# Tuning a minibinder's interface with a MarR family regulator

The target was a MarR family transcriptional regulator from Alteromonadaceae.

Target sequence: MNSDIIDSLLADWAKQKPDMAGTGMAASARIIHLGNRFEQNVNQFLKTHGINYTDFDILATLRRKGSPFQLSPGELQKSVILTSGAMTACLKRLENKGLVKRTVSDGDRRGVKVTLTTKGNTLIEESIAGRFALADKSVCALDESELSTLITLLRKISLSSG

Starting binder sequence: GEEHRRAVVQEIRRYFRANRPRSLAEADAAIQRIFDRLGVPEDERADVYLELMDNYRDHRRINGGLRL

Predicted starting complex, target first:
Amino acid sequence: MNSDIIDSLLADWAKQKPDMAGTGMAASARIIHLGNRFEQNVNQFLKTHGINYTDFDILATLRRKGSPFQLSPGELQKSVILTSGAMTACLKRLENKGLVKRTVSDGDRRGVKVTLTTKGNTLIEESIAGRFALADKSVCALDESELSTLITLLRKISLSSG
Amino acid sequence: GEEHRRAVVQEIRRYFRANRPRSLAEADAAIQRIFDRLGVPEDERADVYLELMDNYRDHRRINGGLRL
């Protein structure tokens, strides 16, 4: 099979607007479509671990910092794109699930730190492994050379001002 | 209750379907104004946020950032 839904849509437009170039749309529309599909697949995968994307992002951010796997809510906000109200609510729920705990760090610094529990660390380690496997599956139609080229081209687009 | 929470969630969804915030601060301010207008007690606001964050489309509309 050498064509997909995007090819079909662009063929229809070419009939109506034969002088309109479609190559930018052929790429841009696919990036949007695949992004939506990958995001849905990730969220469905994370549901099997009892967490959502926001939970995963918070837990992964703590894990990436290395031992002792802790950050203040303000430090989390630098990496996790959430409104302040949503961050507070999500952290409370993660604590209620036993995945994080709040501690007072270094006495009277007025710093509440969010730290992975043992249960939280186990969950995020399993979720990260599955997340990477899912990403591999998402691009498995590409051989190593094709995937390397795709990464380079996507980075080029990402670094442009648009 | 649950019926009240669902009504508040729907109001926030309706707002963000029609309005694209320019920042996280604007998004949060809009949600707080809706809470104030609807008289949402402080102890119920977290559950509203959690319901919105559990829906990934609501999450994207409210938090902004990447639109793919």

Nothing here was measured experimentally; both the structures and the effects on binding are computational predictions.

## Binder helices 2 and 3 and their neighbors

The first mutant combined L24->S, A46->V and L50->F, and in the model it looked like a far worse binder than its parent, the starting design. In the parent, binder L24 on helix 2 lay against the target loop of I81, L82 and T83. On binder helix 3, L50 rested on target A89, C90 and R93, while A46 only grazed target A89. The mutant could not be placed reliably on the target. Lost nonpolar contact at position 24 or crowding on helix 3 could each have been responsible.

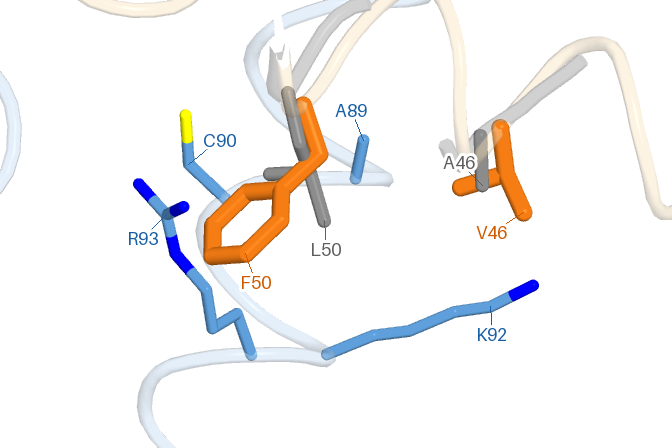
Binder L50->F and A46->V, laid onto the parent's pose, with old side chains in gray, new ones in orange and target A89, C90, K92 and R93 in blue. Dashes in these pictures mark polar contacts in a single prediction; the text counts only contacts that most of the models share.

Modeling suggested that, upon L50->W and I62->V, the binder lost a great deal of affinity. No dependable complex emerged. Binder I62 had only skimmed target T83, so suspicion fell more on position 50, where tryptophan's rigid rings may not have fitted the space that leucine occupied.

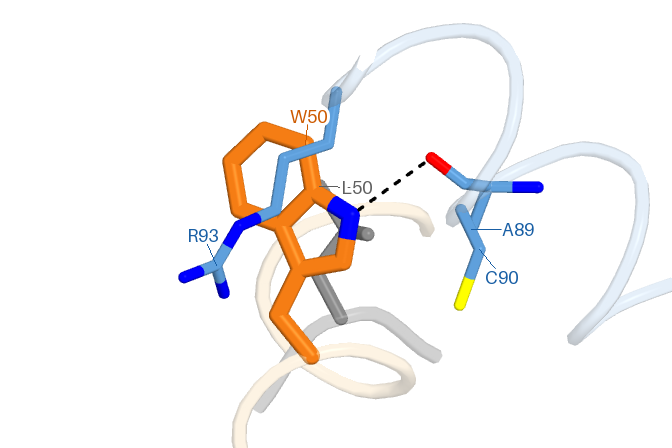
Binder L50->W beside target A89, C90 and R93.

Once D28->M and N63->S were made, the predicted interaction was severely undermined. Binder D28 had leaned on target T83, while N63, on binder helix 4, had touched target L82 and hydrogen-bonded to the backbone of target T83. The new contacts could not be established. Serine may have been too short to reach that backbone, and methionine put a long nonpolar chain in place of a small charged one.

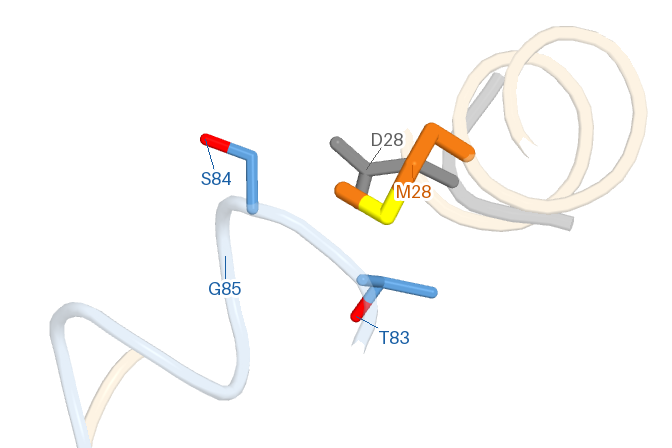
Binder D28->M, laid onto the parent's pose, near target T83, S84 and G85.

Binding-wise, the Y49->F mutant was predicted to be impaired. Phenylalanine covered target G85 and A86 as tyrosine had, and binder N63 even added a contact with target I81. Because the substitution removed only a hydroxyl, that group appeared to be useful, although the contacts did not show why.

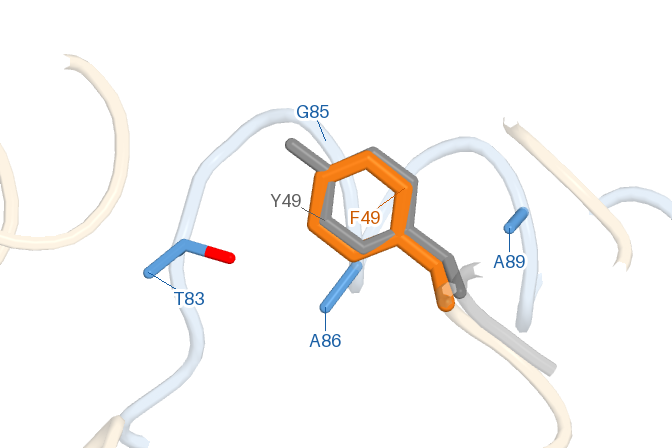
Binder Y49->F with target T83, G85, A86 and A89.

After M53->Y, N63->Y and L68->M, computed binding deteriorated sharply, and the binder's placement became uncertain. Binder M53 had fitted against target A86 and C90, where a flexible chain could plausibly adapt better than a ring. Tyrosine at binder position 63 removed the amide that had bonded to the target loop, whereas binder L68 had held no lasting contact. Either new tyrosine could have crowded the interface.

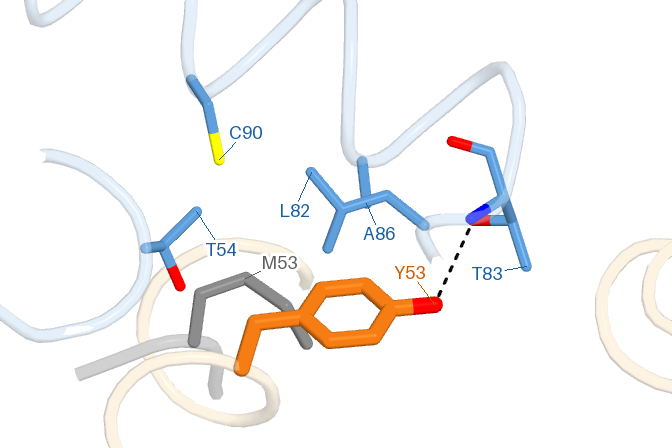
Binder M53->Y among target T54, L82, T83, A86 and C90.

The mutant carrying L50->P, R57->A and R60->W looked, by prediction, like a far worse binder than the parent. It gave no trustworthy complex. Proline lacks a backbone NH and may have distorted binder helix 3 where it met target A89, C90 and R93. Tryptophan also could not replace the salt bridge from binder R60 to target E39. Binder R57 had merely brushed target Q40.

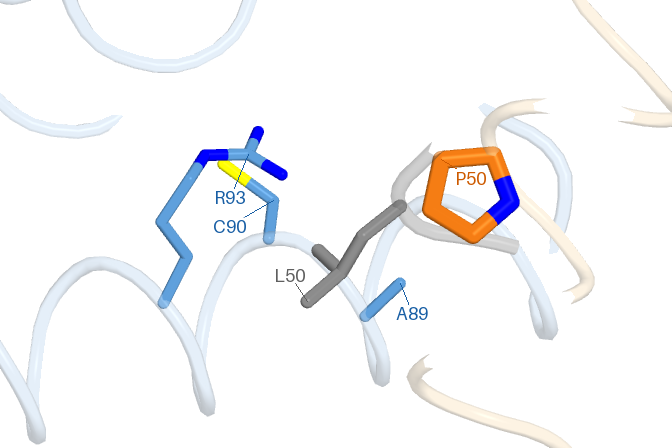
Binder L50->P facing target A89, C90 and R93.

## Binder helix 4 and the target surface around E39 and Y53

Modeling suggested that, upon D43->A and H59->Y, the binder gained affinity for the target. Binder H59 had hydrogen-bonded to target T54, whereas the larger tyrosine lay against target Y53 and T54. Nearby, binder Y56 left target Q40 and moved its hydrogen bond to target E39. Binder position 43 had no lasting contact before or after, so broader aromatic packing at 59 was the likelier explanation, though neither substitution was tested alone. This mutant became the parent.

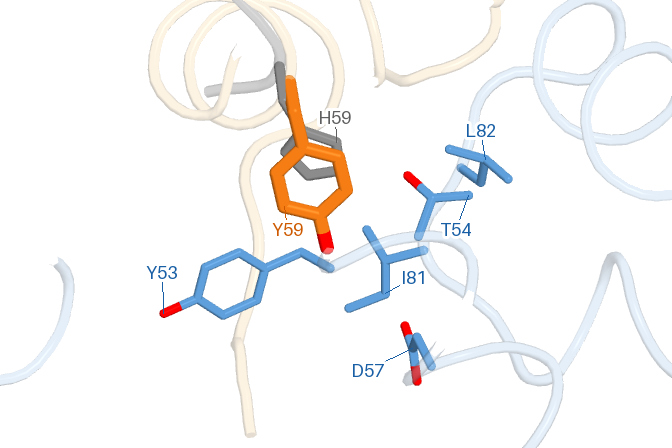
Binder H59->Y with target Y53, T54, D57, I81 and L82.

Once Y56->N was made, the modeled interaction was strengthened. The tyrosine had touched target E39 and Y53 and hydrogen-bonded to the former. Asparagine stayed against target E39 but bonded to target N43, an amide pairing with an amide.

The neighbors adjusted too. Binder Y59 gained a hydrogen bond to the backbone of target I81, and binder D54 settled against target N52. Binder M53 reached target L82, giving up its contact with target C90 and its backbone bond to target N52. A compact, neutral polar residue may have let the whole helix seat better. This mutant became the parent.

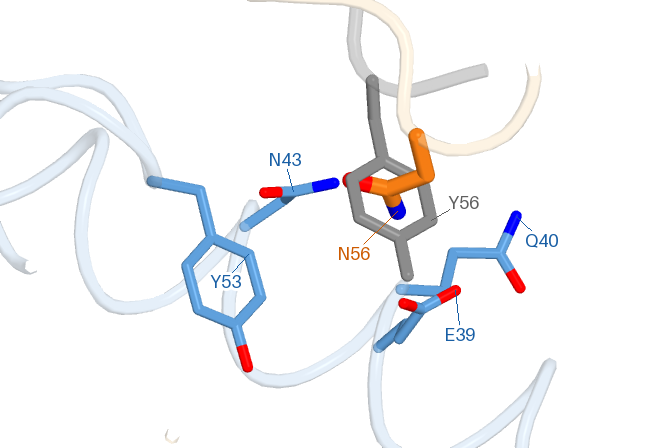
Binder Y56->N beside target E39, Q40, N43 and Y53.

The mutant with A27->F, N56->G and R60->L was greatly impaired in predicted binding, with no well-defined position on the target. Glycine could not supply the side-chain bond to target N43, and it tends to loosen helices. Leucine could not pair with the charge of target E39. Binder A27 had scarcely reached target T83, and whether a ring could fit there remained unknown.

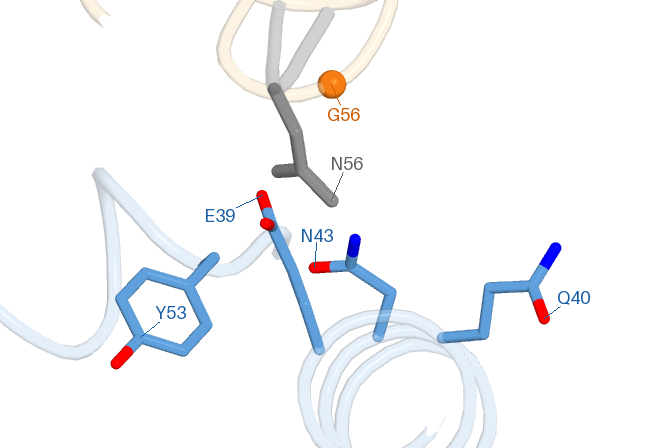
Binder N56->G near target E39, Q40, N43 and Y53.

## Binder helix 3 opposite target G85 to R93

Following L50->K, N56->D and R60->K, modeled binding deteriorated steeply. Without a reliable structure, only the parent's contacts offered clues. Lysine at binder position 50 would have brought a positive charge near target R93, and aspartate at 56 a negative charge near target E39, so repulsion was plausible at both sites. Lysine at binder position 60 kept the charge but lacked arginine's broad hydrogen-bonding group.

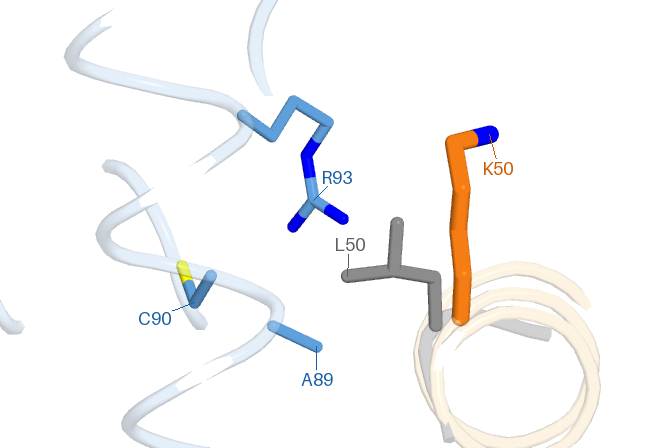
Binder L50->K opposite target A89, C90 and R93.

The Y49->L and L50->D mutant looked like a much worse binder than the parent in the prediction, which settled on no credible arrangement. Binder position 49 lost the ring that had covered target G85 and A86. Aspartate at 50 might have seemed a partner for target R93, but binder D54 already filled that role, and a carboxylate was probably a poor match for target A89 and C90.

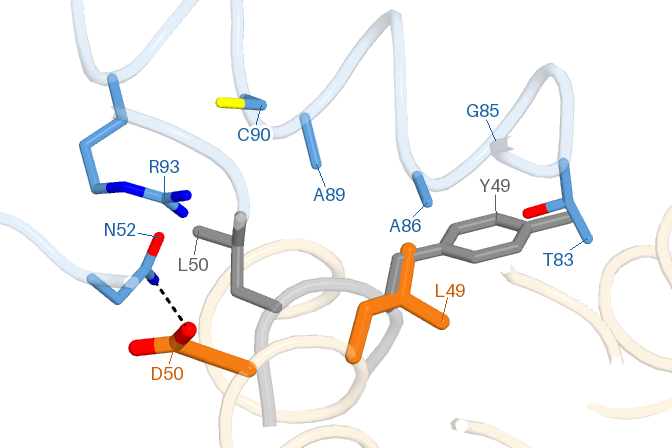
Binder Y49->L and L50->D with target N52, G85, A86, A89, C90 and R93.

## The binder's tail and the target loop at I81

Modeling suggested that, upon P21->A, R57->Q and L66->F, the binder gained affinity. Binder positions 21 and 57 made no persistent target contact in either form. In the binder's tail, L66 had only grazed target I81, whereas F66 rested firmly on it. Binder R67 gained a backbone hydrogen bond to target Y53 and a contact with target D57, and binder M53 recovered target C90. The larger ring may have anchored the tail, although the other substitutions could have helped indirectly. All three were carried into the new parent.

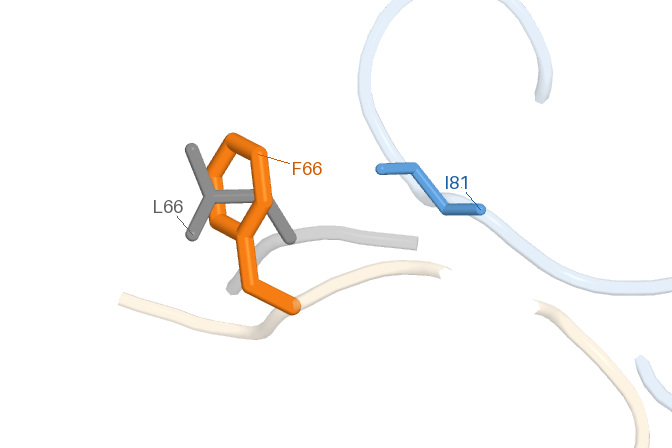
Binder L66->F next to target I81.

Once L24->I, F66->M and L68->Y were made, the computed interaction was badly undermined. Binder I24 kept target I81 and T83 but missed target L82, suggesting that the side chain's branching mattered as well as its hydrophobicity. Binder M66 let go of target I81. Binder L68 had bonded through its backbone to target R131, while Y68 only skimmed target Y53, F56 and R131. Binder M53 also lost target C90, binder N63 lost target L82, and binder R67 lost a salt bridge with target E39.

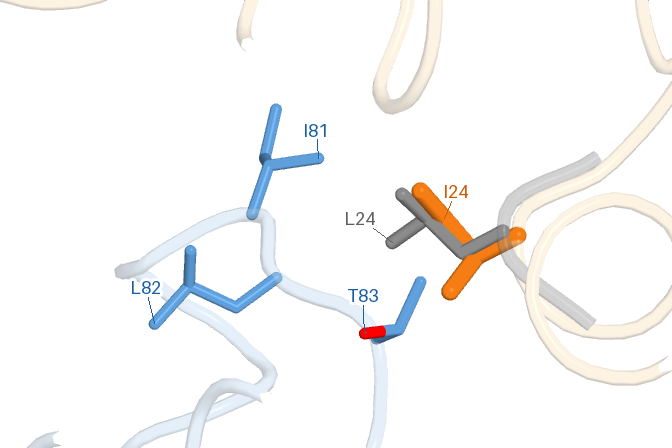
Binder L24->I against target I81, L82 and T83.

## The polar patch at target N36 and E39

For the N56->R and R60->Y mutant, predicted binding was impaired. In the parent, binder R60 had hydrogen-bonded to target N36 and formed a salt bridge with target E39. Binder R56 took over both roles, but the bond from position 56 to target N43 disappeared. Binder Y60 hydrogen-bonded to target E39, and binder D28 gained a bond to target T83. With the patch still well engaged, the contacts did not fully explain the decline.

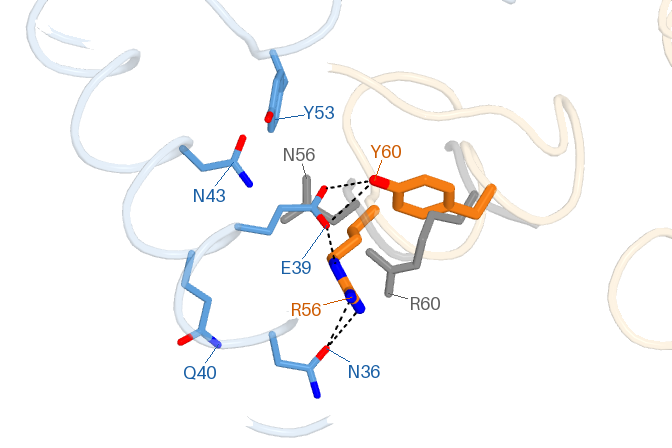
Binder N56->R and R60->Y with target N36, E39, Q40, N43 and Y53.

## The target stretch from I81 to A89

After Y49->L, N63->T and F66->I, expected binding deteriorated. Binder L49 still covered target G85 and A86 but fell short of target A89, which the parent's tyrosine had reached. Binder T63 lost the grip on target L82 and the backbone of target T83, and both it and binder I66 made only glancing contact with target I81. Side chains that branch close to the backbone may have lacked the necessary reach. Binder M53 gained a backbone bond to target T54, but binder A46, M53 and R67 lost their links to target A89, C90 and E39, respectively.

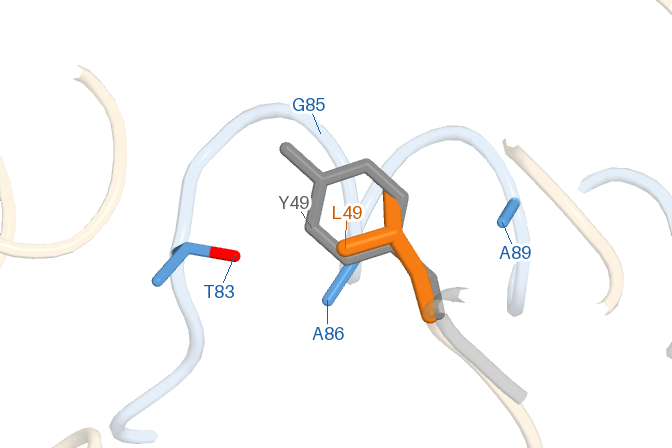
Binder Y49->L over target T83, G85, A86 and A89.

In the model, the L24->Q and I62->V mutant looked like a far worse binder than the parent. Glutamine hydrogen-bonded to the backbone of target L82 and touched that residue, but abandoned target I81 and T83. Binder A46, N63 and F66 also slipped off target A89, L82 and I81, respectively. Binder position 62 stayed marginal to the interface, so the likelier cause was that a polar bond could not replace leucine's coverage of the loop.

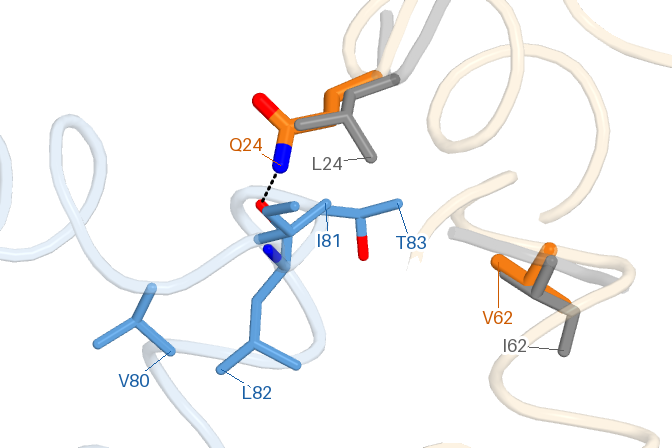
Binder L24->Q and I62->V beside target V80, I81, L82 and T83.

## The binder's tail beside target Y53 and D57

Modeling suggested that, upon L24->Q, N63->P and R67->K, the binder lost much of its affinity. No convincing bound structure remained. In the parent, binder R67 had paired with target E39, lain against target Y53 and D57, and hydrogen-bonded to target T54. Lysine might not have sustained that network, but it could not be blamed alone, since glutamine again displaced binder L24 and proline removed the amide at position 63.

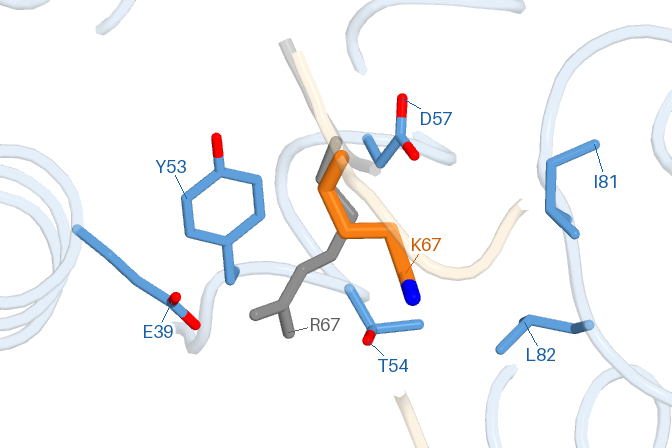
Binder R67->K among target E39, Y53, T54, D57, I81 and L82.

Once M53->T, R60->Y and L68->Q were made, the predicted interaction was undermined. Binder Q68 kept the backbone bond to target R131 and added hydrogen bonds to target D57, T61 and R64. However, binder T53 touched only target T54, where methionine had spanned target L82, A86 and C90. Binder Y60 lost target N36 and traded the salt bridge with target E39 for a hydrogen bond. Binder A46 and F66 lost their packing, and binder R67 its backbone bond to target Y53. New polar bonds at the edge apparently did not repay these losses.

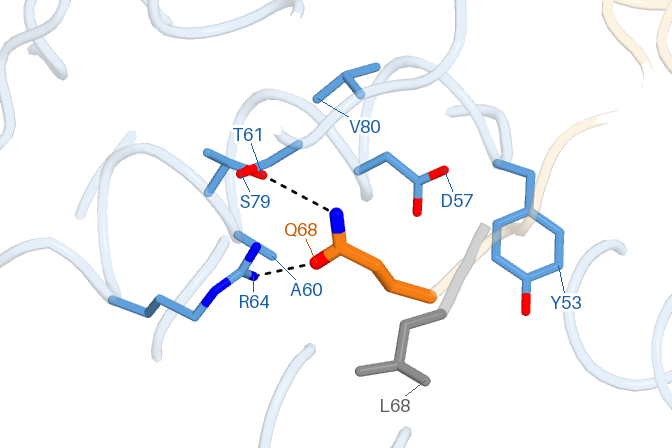
Binder L68->Q near target Y53, D57, A60, T61, R64, S79 and V80.

## The whole interface

The best design carried P21->A, D43->A, Y56->N, R57->Q, H59->Y and L66->F. It was predicted to bind far better than the starting design, and its interface was modeled with confidence.

Final binder sequence: GEEHRRAVVQEIRRYFRANRARSLAEADAAIQRIFDRLGVPEAERADVYLELMDNNQDYRRINGGFRL

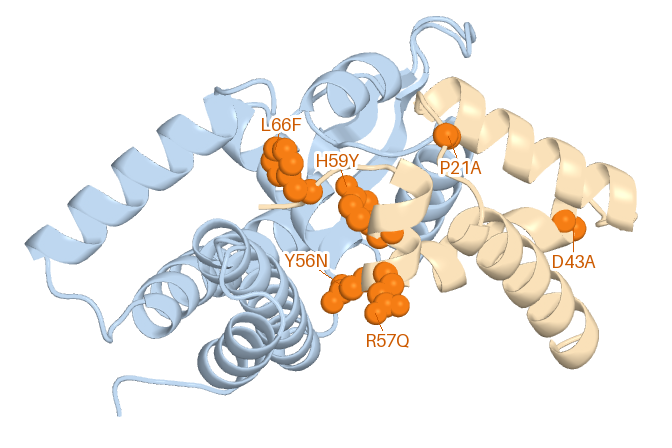
The final complex, with the target in pale blue, the binder in pale orange and side chains that differ from the start as orange spheres.

The predictions favored a binder that covered the target from I81 to R93 with closely fitting, largely nonpolar side chains. Binder L24 and F66 lay on the target loop, Y49 and L50 on the following target helix, and flexible M53 bridged the two. Binder Y59 and N63 added hydrogen bonds to the loop's backbone.

On the polar side, the models favored a small neutral amide at binder position 56 facing target N43. They also retained binder D54 opposite target R93, and arginines at binder positions 60 and 67 around target E39.

The predictions disfavored removing the hydroxyl of binder Y49. They also went against mutants that replaced binder L24 or N63, put rings, charges or proline at 50, exchanged M53 for tyrosine or threonine, or gave up R60, although those substitutions always came in combination. Overall, they favored preserving close packing and existing charge pairs over adding hydrogen bonds at their expense.